Designing a nanobody against a Tsukamurella VOC family protein

The starting design is a nanobody that sits mainly against loops of its target, a VOC family protein from Tsukamurella. All structures and effects here are computed rather than measured, so real binding may differ.

Target sequence: MAPPRFRQLVIDAADARRSAEFYRALLGLEYLPGDEPRDGAEDPGFIVLLGTDGRRLLGFQTVPAFARSTWPSMDVPQQLHLDFAARDDAELAEHHRRVLELGGTLVEDRLDDPEDPLRVYADLDGHPFCIFVAEQ

Starting nanobody: EVQLVESGGGLVQAGGSLRLFCAASGFTLSNSYVAWLRQAPGKRREWVALILPGGSTEYADSVKDRFTISRDNAKNTVSLQMNSLKPEDTAIYFCAREDEYFSVLWGQGTQVTVSS

Folding the sequences together gives this model.
């Protein structure tokens, strides 16, 4: 019996297009053919980005009334989060500026932590994600 | 080596027709998700037509009723029949195929130019 095939991770969003554009711009990704932005037409409720290897990576599902994460508070805990790596400090700094420019917010800055230097952000829907320097 | 290769592009007067072909080598297109997209100079790439594994088709509103996507399993091709062409249809046309592991392979593109 063959196992189920991985297809994509799905992220809830108040507006799938808006969330997909945030991650597309931040990560330099492409849309699944057929999910590209539409002039004047209503967007679908589910939109997919491809990874740099050309495989489905992230899906975005419009959910009108989901509860935003309150992380680091446990009132509405995160269930999952994404980690992104920068190659060096200069790239990390550029990603910080880019996240803020795209409308993300800084939630926790641990860059001065000698053991585990990183920053935690929230995306447009409050989902936490981390960016840190990782060796190649 | 696996490839998709588009062909059938060219220069045509407005109101004319062209037929584009997307040919696969190294794999078969039967039961594949296949899309046609296009990109005009200075514009973002936009979706044109899809054919799903089961044979269902979908079209962008801008080409509906003028373009027809079809599959020819015997020739291992997918084609795009483009009728009633307009200058705004001028673009590089690409085919893309999603495999059973959800990986997308792109062709190199074929130029379509519609003169007024």
């Amino acid at each position: 019996m063959a196992p189920p095939r991985f297809r994509q991770l799905v992220i809830d969003a108040a507006d799938a297009r808006r969330s997909a554009e945030f991650y597309r711009a931040l990560l330099g990704l492409e849309y699944l053919p057929g999910d590209e932005p539409r002039d004047g037409a209503e967007d679908p409720g589910f939109i997919v980005l491809l990874g740099t290897d050309g495989r489905r990576l992230l899906g975005f599902q419009t959910v009108p009334a989901f509860a935003r994460s309150t992380w680091p508070s446990m009132d509405v805990p995160q269930q999952l989060h994404l980690d992104f790596a920068a190659r060096d400090d200069a790239e990390l700094a550029e990603h910080h500026r880019r996240v803020l420019e795209l409308g993300g917010t800084l939630v926790e800055d641990r860059l001065d932590d000698p053991e585990d230097p990183l920053r935690v952000y929230a995306d447009l829907d409050g989902h936490p994600f981390c960016i840190f320097v990782a060796e190649q | 080596e696996v490839q998709l290769v588009e062909s059938g592009g060219g220069l045509v007067q407005a109101g004319g027709s062209l037929r584009l072909f997307c040919a696969a080598s190294g794999f078969t297109l039967s039961n594949s998700y296949v899309a046609w997209l296009r990109q005009a100079p200075g514009k973002r790439r936009e979706w044109v037509a899809l054919i799903l594994p089961g044979g269902s088709t979908e079209y962008a509103d801008s080409v509906k009723d003028r373009f027809t996507i079809s599959r020819d399993n015997a020739k291992n091709t997918v084609s795009l029949q483009m009728n009633s062409l307009k200058p705004e249809d001028t673009a590089i046309y690409f085919c893309a195929r999603e495999d059973e592991y959800f990986s997308v392979l792109w062709g190199q593109g074929t130029q379509v130019t519609v003169s007024s």

Numbering runs sequentially along each chain. The binder's CDR3 loop lays F102 against target R5, F6, R7 and R56, pairs E98 with target R56 in a salt bridge, and hydrogen bonds through its backbone to target R5, G54, R55 and R56. Binder L37, A96, V104 and W106 surround target P33, while binder Y33 hydrogen bonds to that proline's backbone.

Q: How do S103Y and V104M together change affinity for the target?

A: They are predicted to raise it. Binder S103 only grazes the target, whereas tyrosine rests against target D53 and R55. M104 keeps valine's contacts with target P33 and L50 and its backbone bond to G54. The broader ring may explain the gain, though this mutant cannot separate the swaps. Both enter the working design.

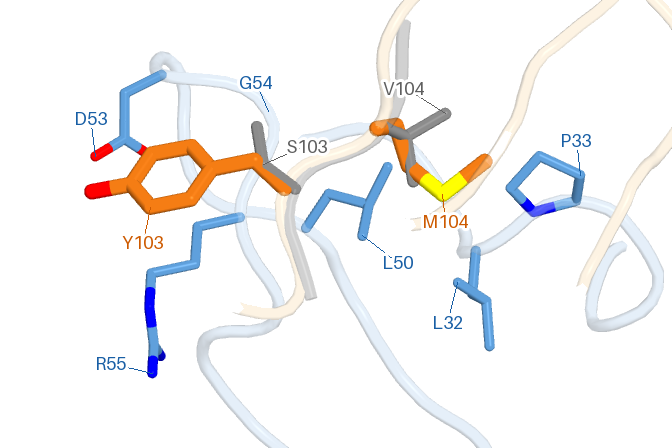
S103Y and V104M, with old side chains gray, new ones orange, and target residues including P33, L50, D53 and R55 blue. The close-ups each come from a single predicted structure, whose polar contacts are dashed; the discussion ignores those that don't recur across predictions.

Q: Is binding diminished in the A35L mutant?

A: Yes, predicted binding is greatly diminished. Binder A35, in CDR1, touches target P33, and with leucine there the complex has no reliable arrangement. The space beside the proline may be too tight for a larger side chain. Alanine stays.

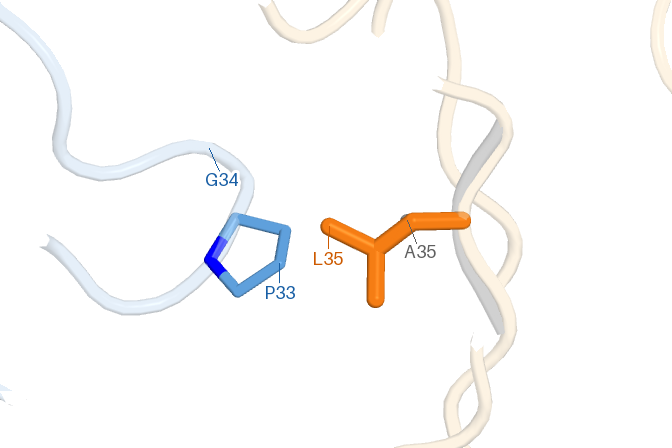
A35L laid onto the earlier design's pose, beside target P33 and G34.

Q: Are L50F and Y103F together expected to increase affinity?

A: No; a large decrease is expected. Binder L50, in CDR2, brushes target P33, and binder Y103 lies against target D53 and R55. The mutant cannot be placed with confidence, so its contacts cannot show which swap is responsible. Neither is kept.

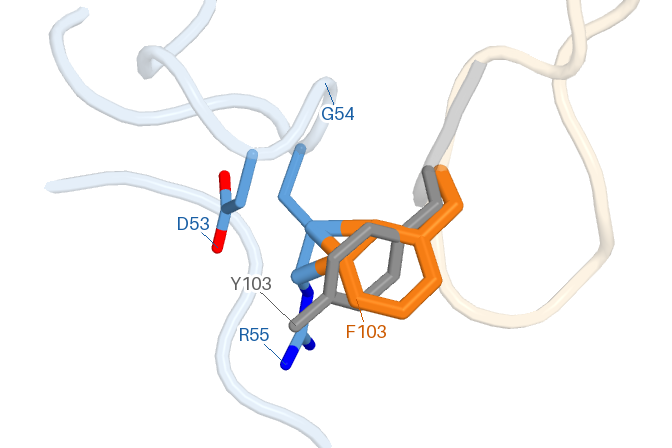
The Y103F swap of this pair, near target D53, G54 and R55.

Q: How does E100S change affinity?

A: It is predicted to lower it sharply. Binder E100 bonds to target R5 through its backbone, which serine could also do, yet the mutant finds no dependable position. The contacts do not explain this, although losing a negative charge near arginines may matter. Glutamate stays.

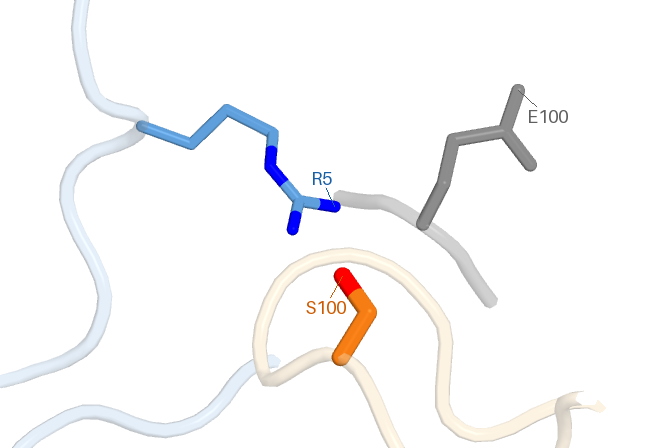
E100S laid onto the earlier design's pose, beside target R5.

Q: Is binding diminished in the V34S mutant?

A: No; modelled binding is greatly enhanced. Neither valine nor serine at this CDR1 position touches the target steadily. Elsewhere, binder R44 no longer lies near the like charge of target R24, and binder W47 leaves target E36. Relief of repulsion might help, but any effect appears indirect. S34 joins the working design.

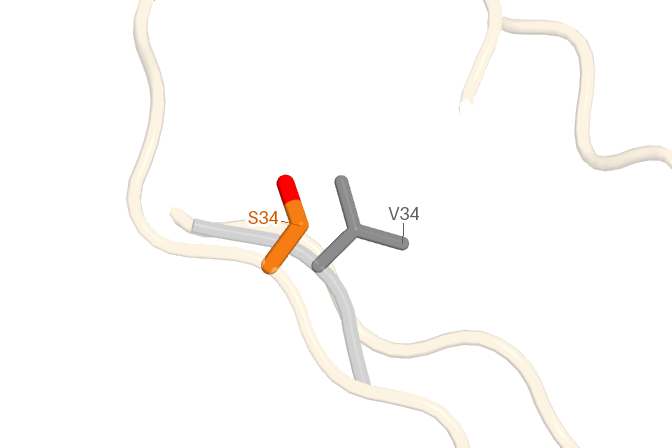
V34S, with no target residue close enough to draw.

Q: Is F102D expected to increase affinity?

A: No; a decrease is expected. Binder F102 nestles among target R5, F6, R7, R55 and R56, with a backbone bond to R56. Aspartate trades all this for salt bridges to target R5 and R7, while binder E98 gains a bridge to R7 and loses its packing against R56. Charge pairing apparently cannot fully replace a ring lying against arginine side chains. F102 stays.

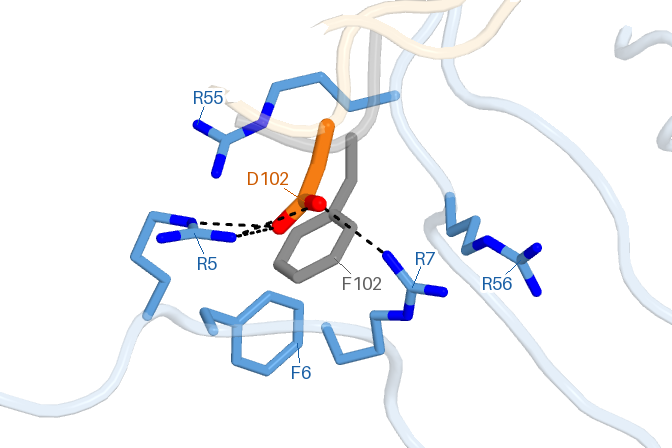
F102D among target R5, F6, R7, R55 and R56.

Q: How do F102M and Y103S together change affinity?

A: They are predicted to lower it greatly. Methionine retains only target R5 and R7, losing the backbone bond to R56. Serine hydrogen bonds to the backbone of target D53 but gives up tyrosine's packing. Removing neighbouring rings probably leaves CDR3 fitting poorly, though each swap's share is unclear. Both are dropped.

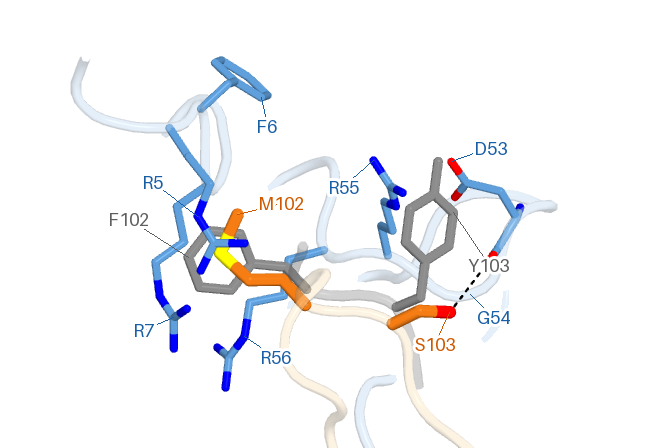
F102M and Y103S, with target residues including R5, R7, D53 and R56.

Q: Is binding diminished in the mutant carrying E100K and M104F?

A: Yes, computed binding is much diminished. K100 keeps the backbone bond to target R5, and F104 keeps methionine's contacts while adding target L32. However, binder F102 loses target F6 and R55, and binder E98 stops packing against target R56. Lysine may be repelled by the arginines, or the rigid ring may shift the loop. Neither swap is kept.

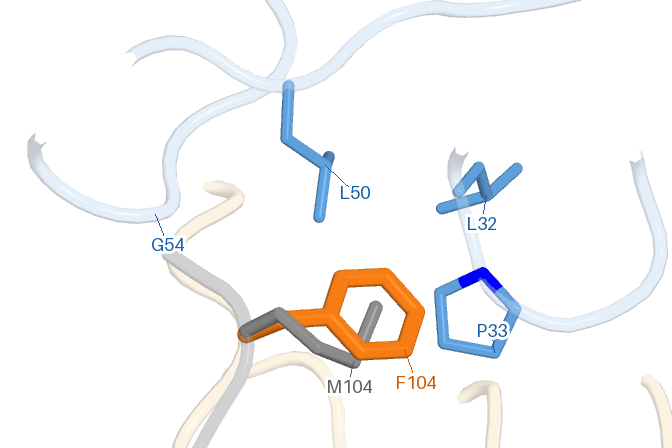
M104F beside target L32, P33, L50 and G54.

Q: Is Y103S alone expected to increase affinity?

A: No; a decrease is expected. Serine still touches target R55 but loses D53, and binder F102 also loses its contact with R55. This reversal suggests that the tyrosine contributes in its own right, perhaps partly by supporting its neighbour. Y103 stays.

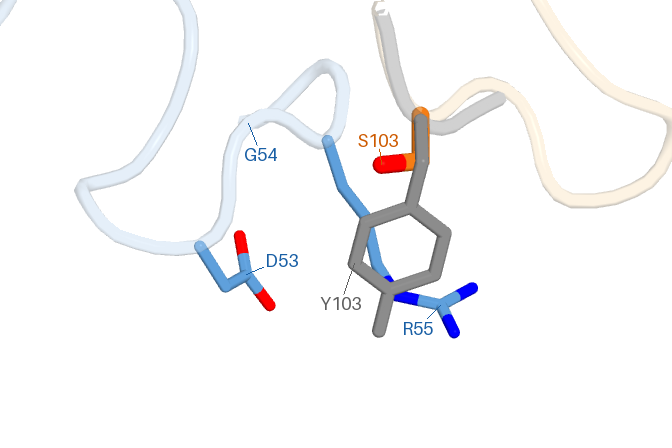
Y103S beside target D53, G54 and R55.

Q: How does Y103F alone change affinity?

A: It is predicted to leave it about unchanged. Phenylalanine covers target D53 and R55 as tyrosine does, so the ring seems to matter more than the hydroxyl. That casts suspicion on L50F in the earlier pair, although that mutant lacked S34. The working design keeps tyrosine.

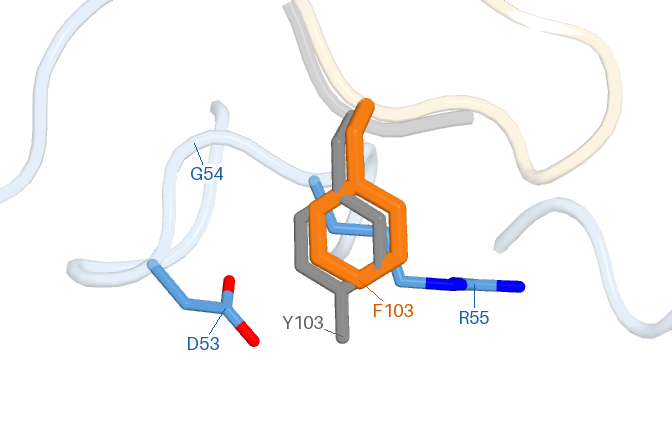
Y103F beside target D53, G54 and R55.

Q: Is binding diminished in the F102A mutant?

A: Yes, predicted binding falls steeply. Alanine holds on to target R55 and R56, including the backbone bond, but loses R5, F6 and R7. New salt bridges from binder E58 to target R38 and binder E98 to target R7 do not compensate, nor does binder Y101 meeting target R5. Alanine offers neither a ring nor aspartate's charge, which may explain the larger loss. F102 stays.

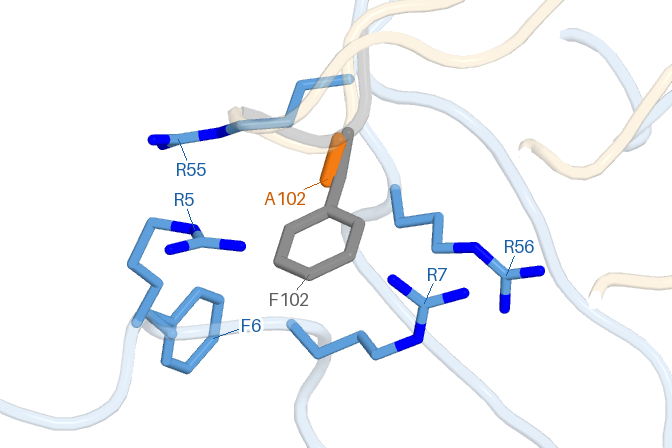
F102A among target R5, F6, R7, R55 and R56.

Q: Is L50R in the binder expected to increase affinity?

A: Yes, an increase is expected. In the working design, this leucine rests on target G34. Arginine keeps that contact, hydrogen bonds to the backbone of target P33 and forms a salt bridge with D35, while binder W47 gains contact with P33. A long, positive side chain seems to suit this acidic loop despite the nearby like charge of target R38. R50 is carried forward.

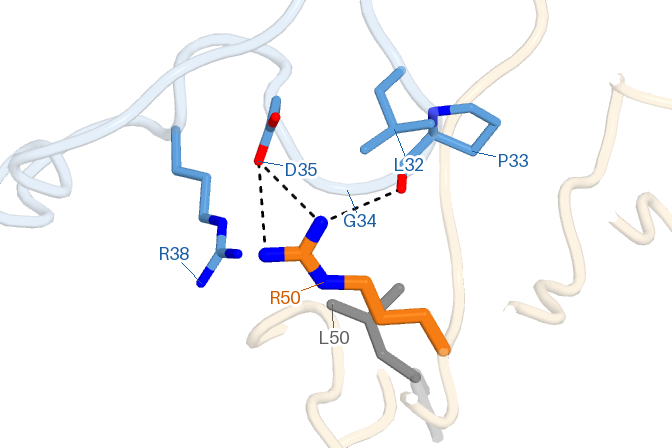
Binder L50R beside target L32, P33, G34, D35 and R38.

Q: How do E98Y and F102D together change affinity?

A: They are predicted to lower it. Y98 touches target L32 and R56 and bonds to the backbone of G54, but gives up the salt bridge to R56. D102 again exchanges the ring's contacts for salt bridges to target R5 and R7, and binder M104 loses its backbone bond to target G54. The new contacts apparently fall short of the old, and both swaps are dropped.

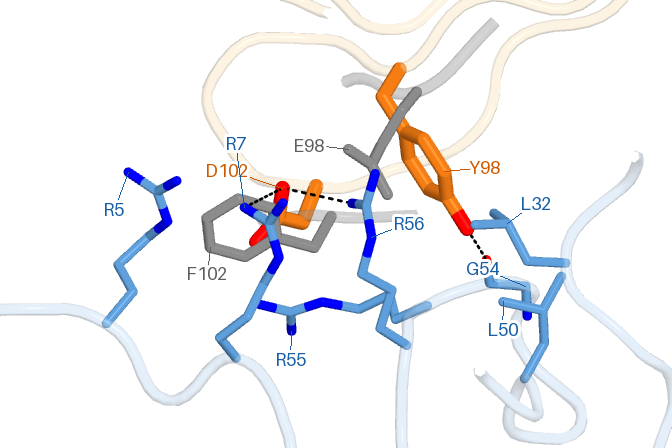
E98Y and F102D, with target residues including R5, R7, L32, G54 and R56.

Q: Is binding diminished in the S30T mutant?

A: No, predicted binding is about the same. Neither side chain at this CDR1 position makes lasting contact with the target, so the added methyl group probably has little to act on. S30 stays.

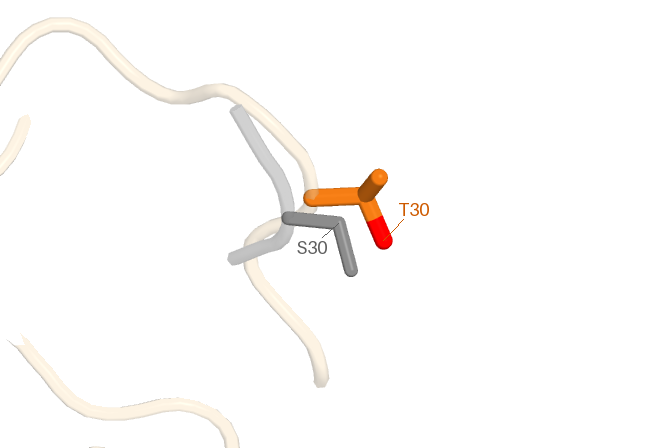
S30T, with no target residue near enough to draw.

Q: Are F102Y and Y103V together expected to increase affinity?

A: No; a decrease is expected. Y102 preserves most of phenylalanine's contacts but loses target R55, while V103 touches target R55 and loses D53. The result resembles Y103S, so the missing ring at 103 could account for it, but the added hydroxyl at 102 may also contribute. Neither swap is kept.

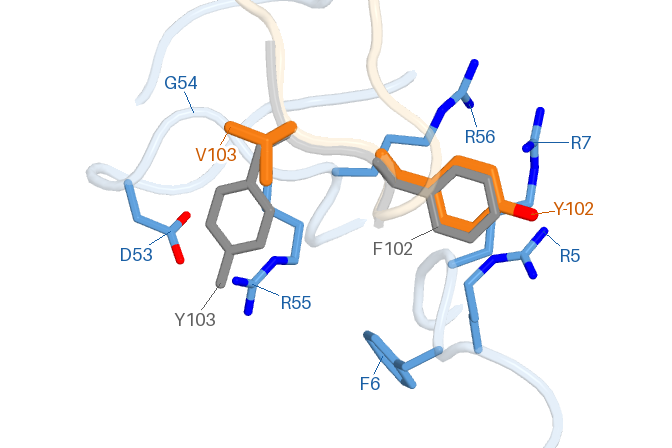
F102Y and Y103V, with target residues including R5, R7, D53, R55 and R56.

The best design carries V34S, L50R, S103Y and V104M. It is predicted to bind far better than the start, with a confidently modelled interface.

Final nanobody: EVQLVESGGGLVQAGGSLRLFCAASGFTLSNSYSAWLRQAPGKRREWVARILPGGSTEYADSVKDRFTISRDNAKNTVSLQMNSLKPEDTAIYFCAREDEYFYMLWGQGTQVTVSS

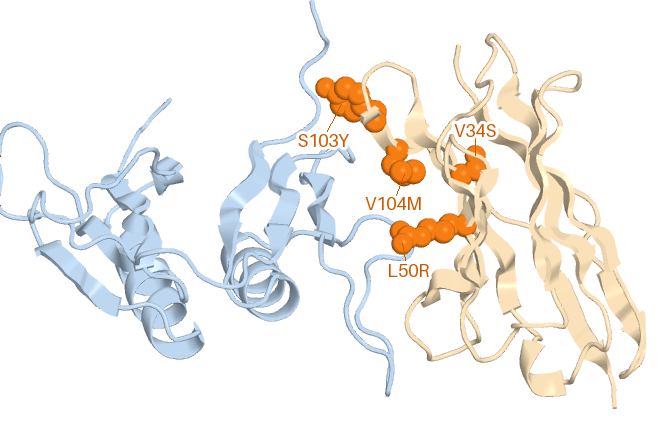
The whole final complex, with the target pale blue, the binder pale orange and side chains that differ from the start as orange spheres.

The predictions favor a binder whose CDR3 meets the target's arginine-rich patch with aromatic rings, backbone hydrogen bonds and nearby acidic residues. That means phenylalanine at binder 102 and tyrosine or phenylalanine at 103, with E100 retained and E98 paired with target R56. Methionine at binder 104 fits against target L50, though its own contribution is untested. Along target P33 to D35, they favor a small alanine at binder 35 and arginine at binder 50. Serine at binder 34 is strongly favored without steady target contact.

They disfavor shrinking or charging binder 102, removing the ring at 103, replacing the glutamate at 100 and putting leucine at 35. Phenylalanine at binder 50 or 104 is also suspect, though each appears only alongside another swap.